Tuning a minibinder against a DUF3224 domain-containing protein

The target is a DUF3224 domain-containing protein: MKFTQPFEITKWDQSTYDDADDVELGRATVGKTFADGELVGTSSAELLMVGTPAGPAAYTAVERFTGTLDGREGSFVMVHGASAEETASHGKVVASAGALTGLSGTVLYEHDDQGPRLTLDYELPG

The starting design is an 82-residue minibinder: GEVREARHPILNIPVSYSEAKVFKDGLDVVRLRWRFTYKGETGYAIVDVSEEGVTVKNFAEQPIEPEVRAALKEVAAEIVAQ

A model of the two together, with the target as the first chain:
């Protein structure tokens, strides 16, 4: 099963926690709402980011979604990130609960002039 | 790539960027990777300039204010035209 769905970023709390040798390490707490698609619910993510004068170098995130996927109520956790040469973020489902137990899949996040969106390519055992 | 600086009325604080050429979807693209400061916060973006136009991609889904997005497009187009 594969779908692409837009979402809304509802929280973005960032801070720099280490800034030395022109390499900045930051963190962010991110909230998202999914409403118009296969996912209905919210997610919360914690991000770690690396930036340099040459631009962004990398980020990594752990994100929990809570709500429904195609009417099945539960939660799942994604791990995702990007490096300097990537314009989209890649990840995978690493944990799940509720009616989503056994969910597996790959995650693609894209955010450009058309807004942020998630592509989830998943399997659910039943 | 080589780090450079750019200016724009909205982006009054010096911003830094690097430039690379990539081939994407049958097009030659000049890719600018940015670190900027806007209203006291660090932001990042990736801007692609090609024959089809200028696109701004957010990094790590960080929100970019509409005026910052527009400014990055203008500066990127000017840099590549030089």
């Amino acid at each position: 099963m594969k779908f692409t769905q837009p979402f809304e970023i509802t929280k973005w709390d960032q801070s720099t926690y280490d800034d030395a040798d022109d390499v900045e390490l930051g963190r962010a707490t991110v909230g998202k709402t999914f409403a118009d698609g296969e996912l209905v619910g919210t997610s919360s993510a914690e991000l770690l980011m690396v930036g340099t004068p040459a631009g962004p170098a990398a980020y990594t995130a752990v994100e929990r979604f809570t709500g429904t996927l195609d009417g099945r109520e539960g939660s799942f956790v994604m791990v995702h990130g990007a490096s300097a040469e990537e314009t989209a973020s890649h990840g995978k489902v690493v944990a799940s609960a509720g009616a989503l137990t056994g969910l597996s899949g790959t995650v693609l996040y894209e955010h450009d002039d058309q807004g942020p969106r998630l592509t989830l390519d998943y399997e659910l055992p039943g | 790539g080589e780090v450079r600086e750019a200016r724009h009325p909205i982006l009054n604080i010096p911003v830094s960027y690097s430039e690379a050429k990539v081939f994407k979807d049958g097009l030659d693209v000049v890719r600018l990777r940015w670190r900027f400061t806007y209203k006291g916060e660090t932001g990042y973006a990736i801007v692609d300039v090609s024959e089809e136009g200028v696109t701004v991609k957010n990094f790590a889904e960080q929100p970019i204010e509409p005026e910052v997005r527009a400014a990055l497009k203008e500066v990127a187009a000017e840099i590549v035209a030089q």

All structures and binding effects described here are computed, not measured.

The first variant puts glutamate in place of the binder's Ile10, a swap predicted to be tolerated. Neither side chain makes lasting contact with the target from this loop position, which probably explains why the added charge matters so little. The starting sequence remains the working design.

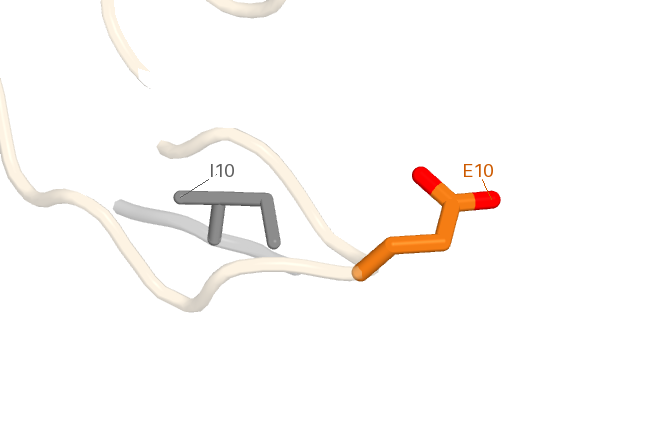
Glutamate (orange) in place of Ile10 (gray), with the old binder laid onto the new pose; target residues, blue in other close-ups, are too distant to appear. Dashes in these pictures mark polar contacts in a single prediction; the text goes by what most predictions agree on, which may be fewer bonds.

The next variant combines phenylalanine in place of Tyr44, isoleucine in place of Ala45 and valine in place of Pro63. It is predicted to be severely damaging and is dropped. In the working design, Tyr44 lies against the target's Gly51, Gly55 and Pro56, Ala45 grazes that same proline, and Pro63 rests on the target's Ile9 and Trp12. The altered binder cannot be placed reliably on the target, and no single swap can be blamed.

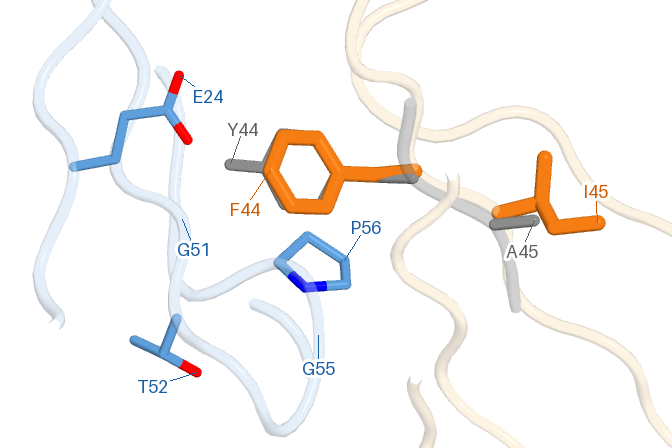
Phenylalanine in place of Tyr44 and isoleucine in place of Ala45, near target Glu24, Gly51, Gly55 and Pro56.

Isoleucine in place of the binder's Phe59 is predicted to be damaging. The phenylalanine reaches from a loop to the target's Pro56, Ala58, Tyr59 and Ala82. Isoleucine keeps target Pro56 and Ala82 and adds Thr87, but loses Ala58 and Tyr59, while neighboring contacts rearrange. A broad aromatic ring seems to fill this hydrophobic patch better than a smaller, branched side chain, and Phe59 stays.

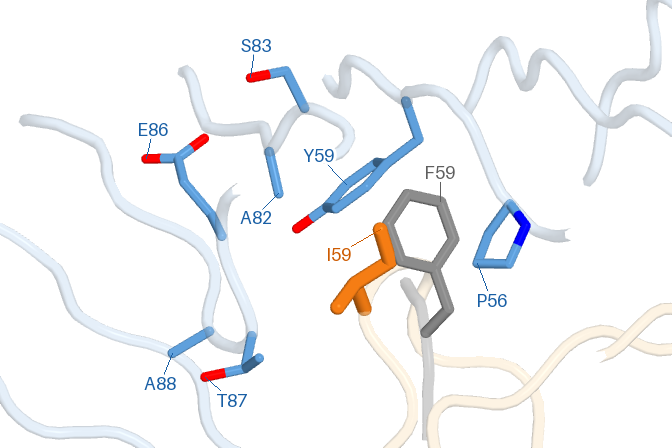
Isoleucine in place of Phe59, among target Pro56, Tyr59, Ala82 and Thr87.

Lysine in place of Phe23, valine in place of Thr37 and aspartate in place of Glu61 are together predicted to be advantageous. Strand positions 23 and 37 have no persistent target contact before or after. In the loop, Asp61 preserves the salt bridge to target Lys32, trades packing against target Tyr109 for Ile9 and His111, and hydrogen bonds to that histidine. The binder's Pro63 lets go of target Ile9. The shorter acid may fit more snugly, but its effect is not isolated. All three swaps enter the working design.

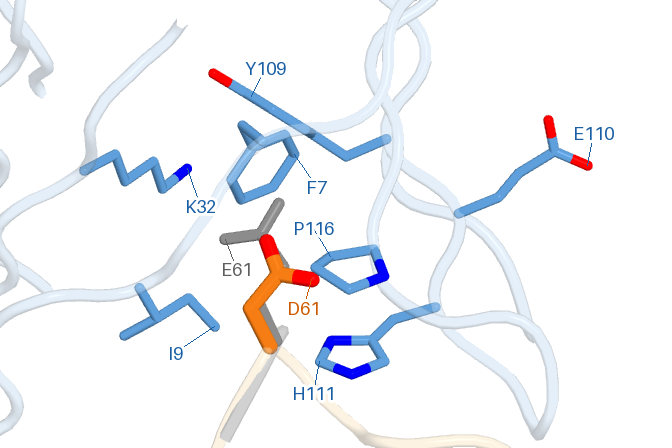
Aspartate in place of Glu61, with target Ile9, Lys32, Tyr109 and His111.

Tyrosine in place of Lys57, on the binder's fifth strand, is predicted to be advantageous. The lysine touches target Thr87, whereas the tyrosine lies against both Thr87 and Asp112, so the ring plausibly offers a wider packing surface. A hydrogen bond also appears between the binder's Lys24 and target Thr87, while a backbone bond between binder Tyr17 and target Pro53 disappears. Tyr57 is carried forward.

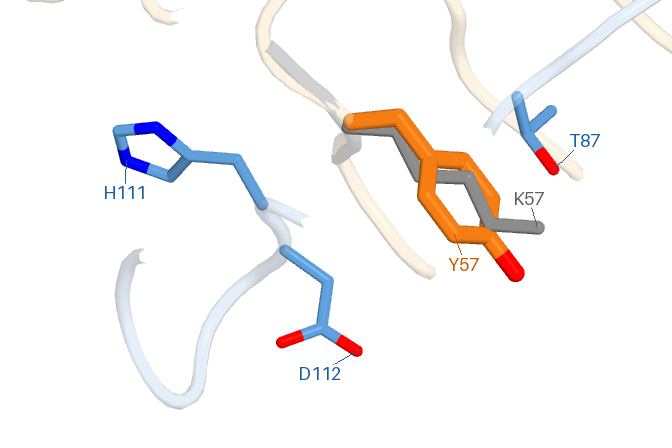
Tyrosine in place of Lys57, beside target Thr87, His111 and Asp112.

With phenylalanine in place of Tyr57, the predicted effect is neutral. The ring still covers target Thr87 and Asp112, suggesting that the hydroxyl contributes little. Elsewhere, binder Lys24 loses its hydrogen bond to target Thr87, and binder Tyr44 gains one to target Glu24. The working design keeps tyrosine.

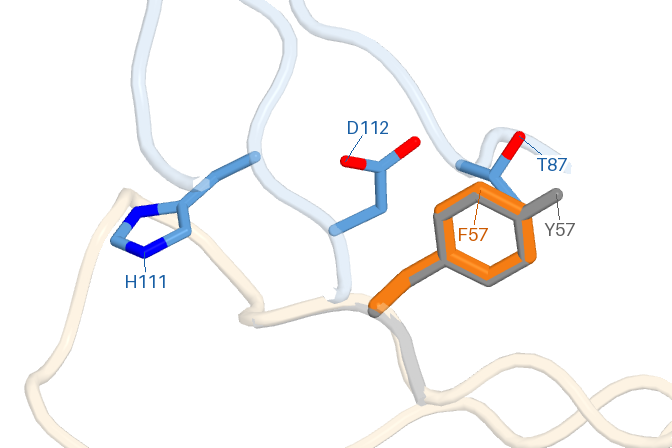
Phenylalanine in place of Tyr57, beside target Thr87, His111 and Asp112.

Another variant carries tryptophan in place of Ser16, valine in place of Arg33 and asparagine in place of Ile46. The combination is predicted to be highly damaging. Beforehand, Ser16 hydrogen bonds to the target's backbone at Pro53, Arg33 does so at Ala54 and Pro56, and Ile46 leans on target Thr87. Afterward, no trustworthy bound arrangement emerges. A lost grip on the target loop is a reasonable guess, since valine's side chain cannot hydrogen bond and tryptophan is far bulkier than serine, but the individual effects are unknown. None of the swaps is kept.

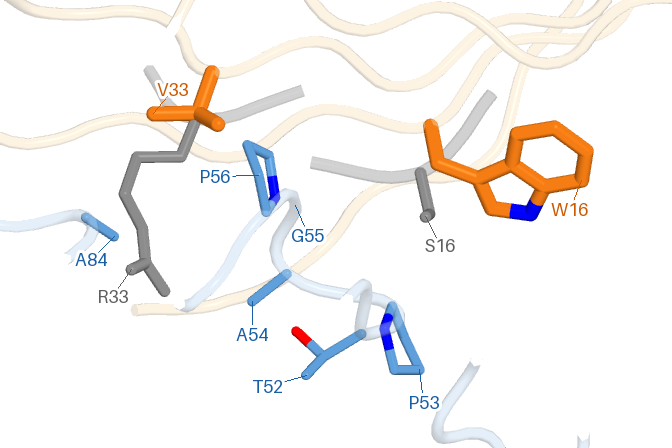
Valine in place of Arg33 and tryptophan in place of Ser16, near target Pro53, Ala54, Pro56 and Ala84.

Glutamine in place of Glu41, on the binder's fourth strand, is predicted to be tolerated. The two side chains are similar in size and both rest against target Gln14, so the charge appears unnecessary. The working design is unchanged.

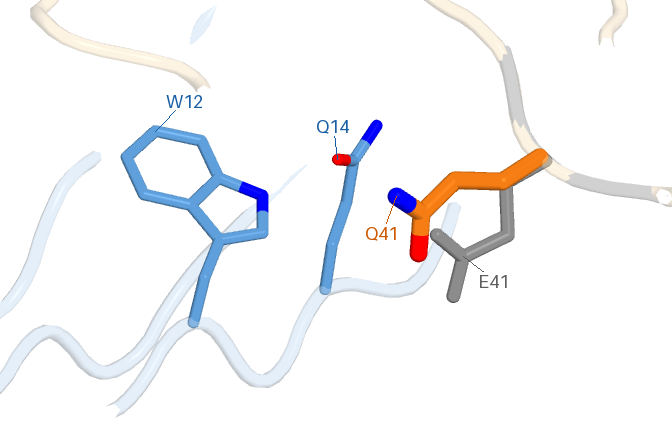
Glutamine in place of Glu41, with target Trp12 and Gln14.

For serine in place of Ala20, the prediction is essentially no change. This position on the binder's second strand does not engage the target with or without the added hydroxyl, and alanine stays.

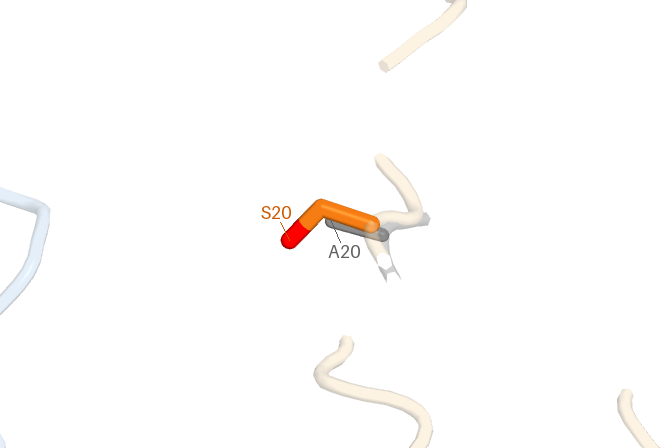
Serine in place of Ala20, with no target residue near enough to draw.

Histidine in place of Val56, leucine in place of Asp61 and valine in place of Gln62 make a variant predicted to be strongly damaging. Position 56 still bonds to target Asp113 through its backbone. Leu61, however, only brushes target Ile9 and Trp12, giving up the salt bridge to Lys32, the hydrogen bond to His111 and the packing against Phe7. Val62 stays against target Trp12 but loses the hydrogen bond to Gln14. Stripping polar groups from this binder loop probably costs more than new contacts elsewhere repay, though the blame cannot be divided. The variant is set aside.

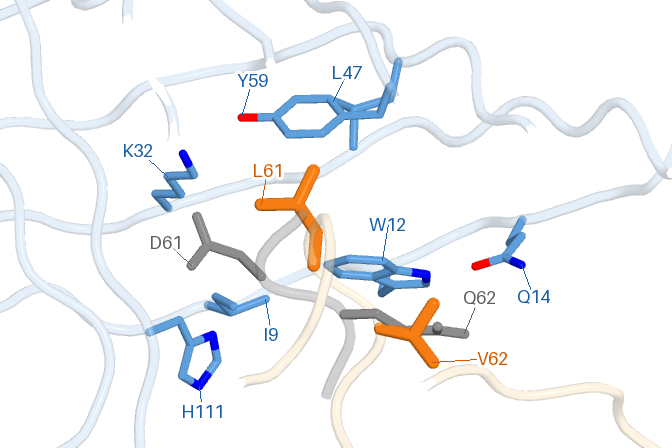
Leucine in place of Asp61 and valine in place of Gln62, with target Ile9, Trp12, Gln14, Lys32 and His111.

Asparagine in place of Asp61 is predicted to be tolerated. The amide gives up the salt bridge to target Lys32 and the packing against Phe7 and Ile9, but keeps a hydrogen bond to His111, while binder Pro63 regains target Ile9. This suggests that a short, hydrogen-bonding side chain matters more here than negative charge. Asp61 remains.

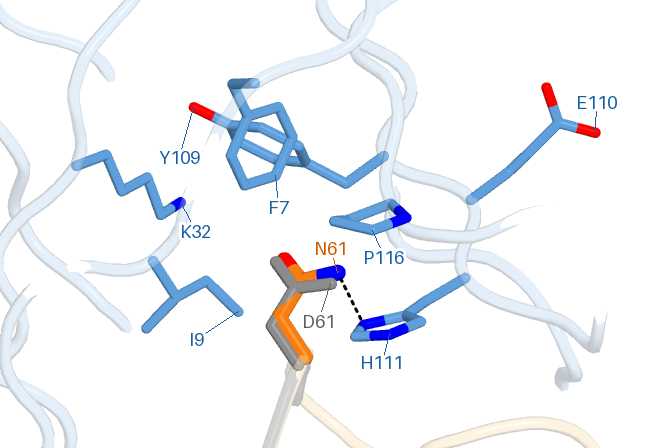
Asparagine in place of Asp61, with target Phe7, Ile9, Lys32 and His111.

Glutamate in place of Ile13, in a binder loop, is predicted to be advantageous. Neither residue holds a contact with the target. Binder Tyr44 gains a hydrogen bond to target Glu24 and binder Lys24 loses its bond to target Thr87, but the same exchange accompanies the neutral Phe57 swap, so the contacts do not explain the gain. Glu13 joins the working design.

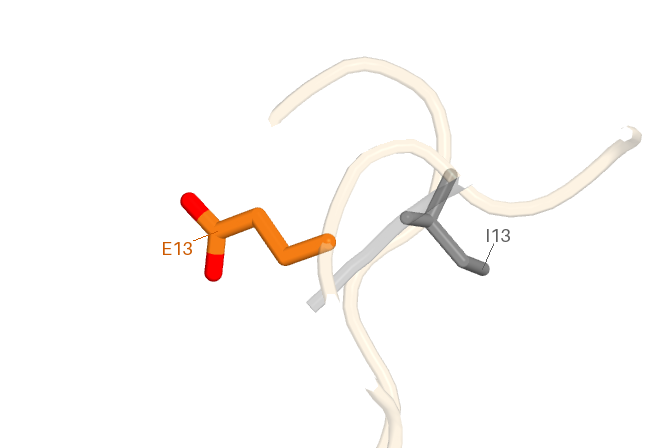
Glutamate in place of Ile13, with no target residue close enough to show.

A variant with glutamate in place of Arg33, valine in place of Arg35 and asparagine in place of Asp61 is predicted to be severely damaging. In the working design, Arg33 touches target Ala54 and Ala84 and bonds to the backbone of Pro56, while Arg35 lies against target Pro53. The variant yields no dependable complex and is discarded. Because Asn61 alone is tolerated in a nearly identical design, suspicion falls on the arginine swaps. Glutamate, for one, cannot ordinarily donate a side-chain hydrogen bond to a backbone carbonyl as arginine can.

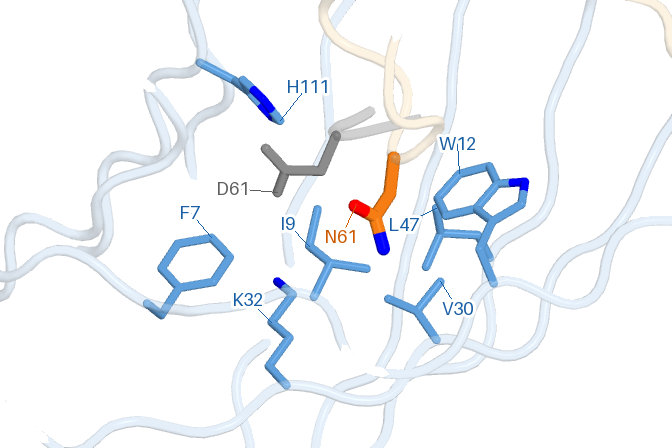
Asparagine in place of Asp61, with the variant laid onto the earlier design's pose near target Ile9, Lys32 and His111.

Phenylalanine in place of Tyr57, now alongside Glu13, is again predicted to be tolerated. Packing against target Thr87 and Asp112 is preserved, reinforcing the idea that the ring is what counts. Tyr57 stays.

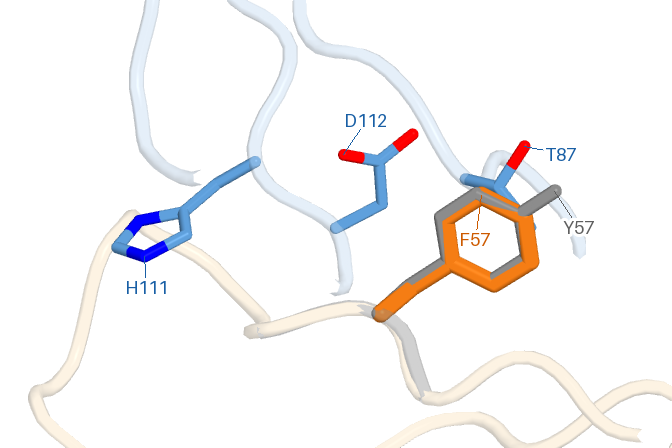
Phenylalanine in place of Tyr57, next to target Thr87, His111 and Asp112.

Putting aspartate in place of Glu41 is predicted to be neutral. The glutamate by now only skims target Gln14, and the shorter aspartate makes no regular contact, so there seems little to lose. The working design retains Glu41.

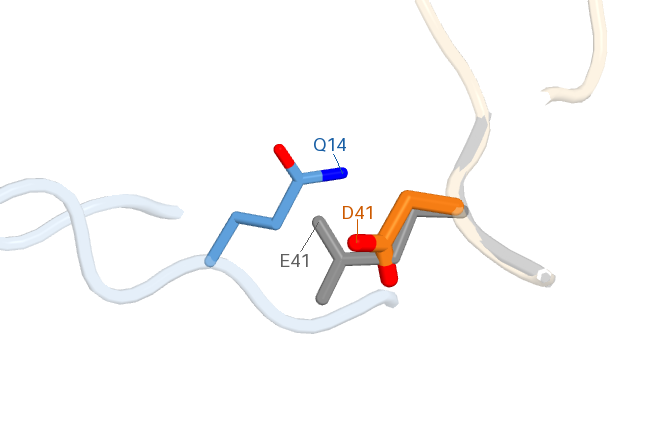
Aspartate in place of Glu41, near target Gln14.

Proline in place of Arg69, in the binder's helix, is predicted to be damaging. The arginine's salt bridge to target Asp113 vanishes, as does the backbone bond from binder Val56 to that residue. Binder Asp61 also loses target Ile9 and Lys32, although binder Arg35 gains a salt bridge to target Glu24. Both the missing charge and proline's tendency to distort helices may contribute. Arg69 is kept.

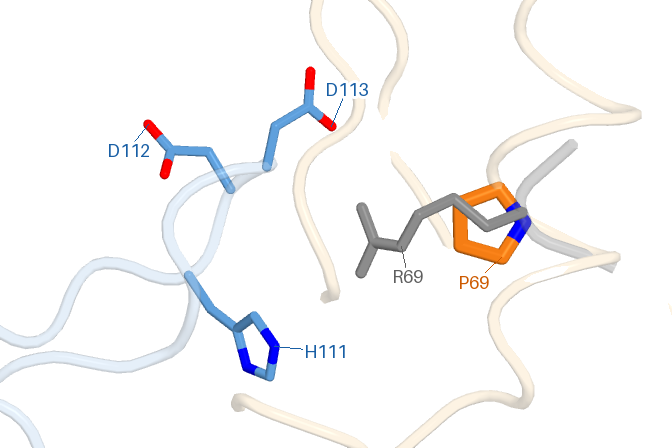
Proline in place of Arg69, near target His111, Asp112 and Asp113.

The best design overall carries Glu13, Lys23, Val37, Tyr57 and Asp61. Its interface is modelled with confidence, and it is predicted to bind far better than the starting design.

Its sequence is: GEVREARHPILNEPVSYSEAKVKKDGLDVVRLRWRFVYKGETGYAIVDVSEEGVTVYNFADQPIEPEVRAALKEVAAEIVAQ

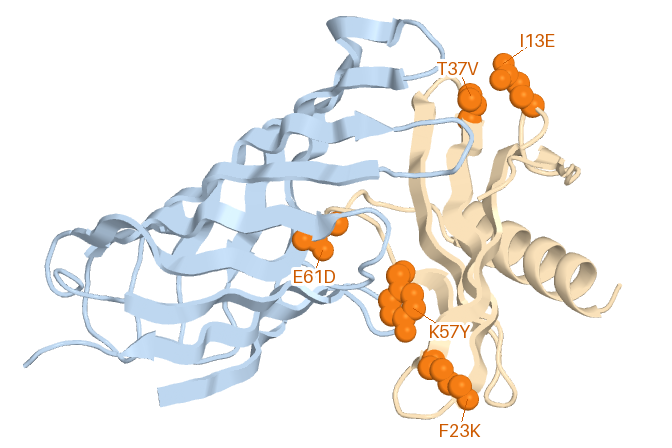
The final complex, with the target pale blue, the binder pale orange and the side chains that differ from the start as orange spheres.

Against this target, the predictions favor aromatic rings at binder position 59, for the target patch of Pro56, Ala58, Tyr59 and Ala82, and at position 57, where tyrosine or phenylalanine covers target Thr87 and Asp112. They favor a short polar residue at binder position 61, aspartate or asparagine, that can hydrogen bond to target His111, and arginine over proline at position 69, opposite target Asp113. Glutamate at binder position 13 also helps, for no evident reason.

On the less specific evidence of combined swaps, the predictions favor keeping the binder's Ser16, Arg33, Arg35 and Tyr44 around the target's stretch from Gly51 to Pro56, and its Gln62 beside target Trp12 and Gln14. Binder positions 10, 20 and 41 accept the swaps tried. The changes to avoid are trading away the ring at 59, putting proline at 69, and replacing several of the binder's interface side chains at once in ways that remove their hydrogen-bonding groups.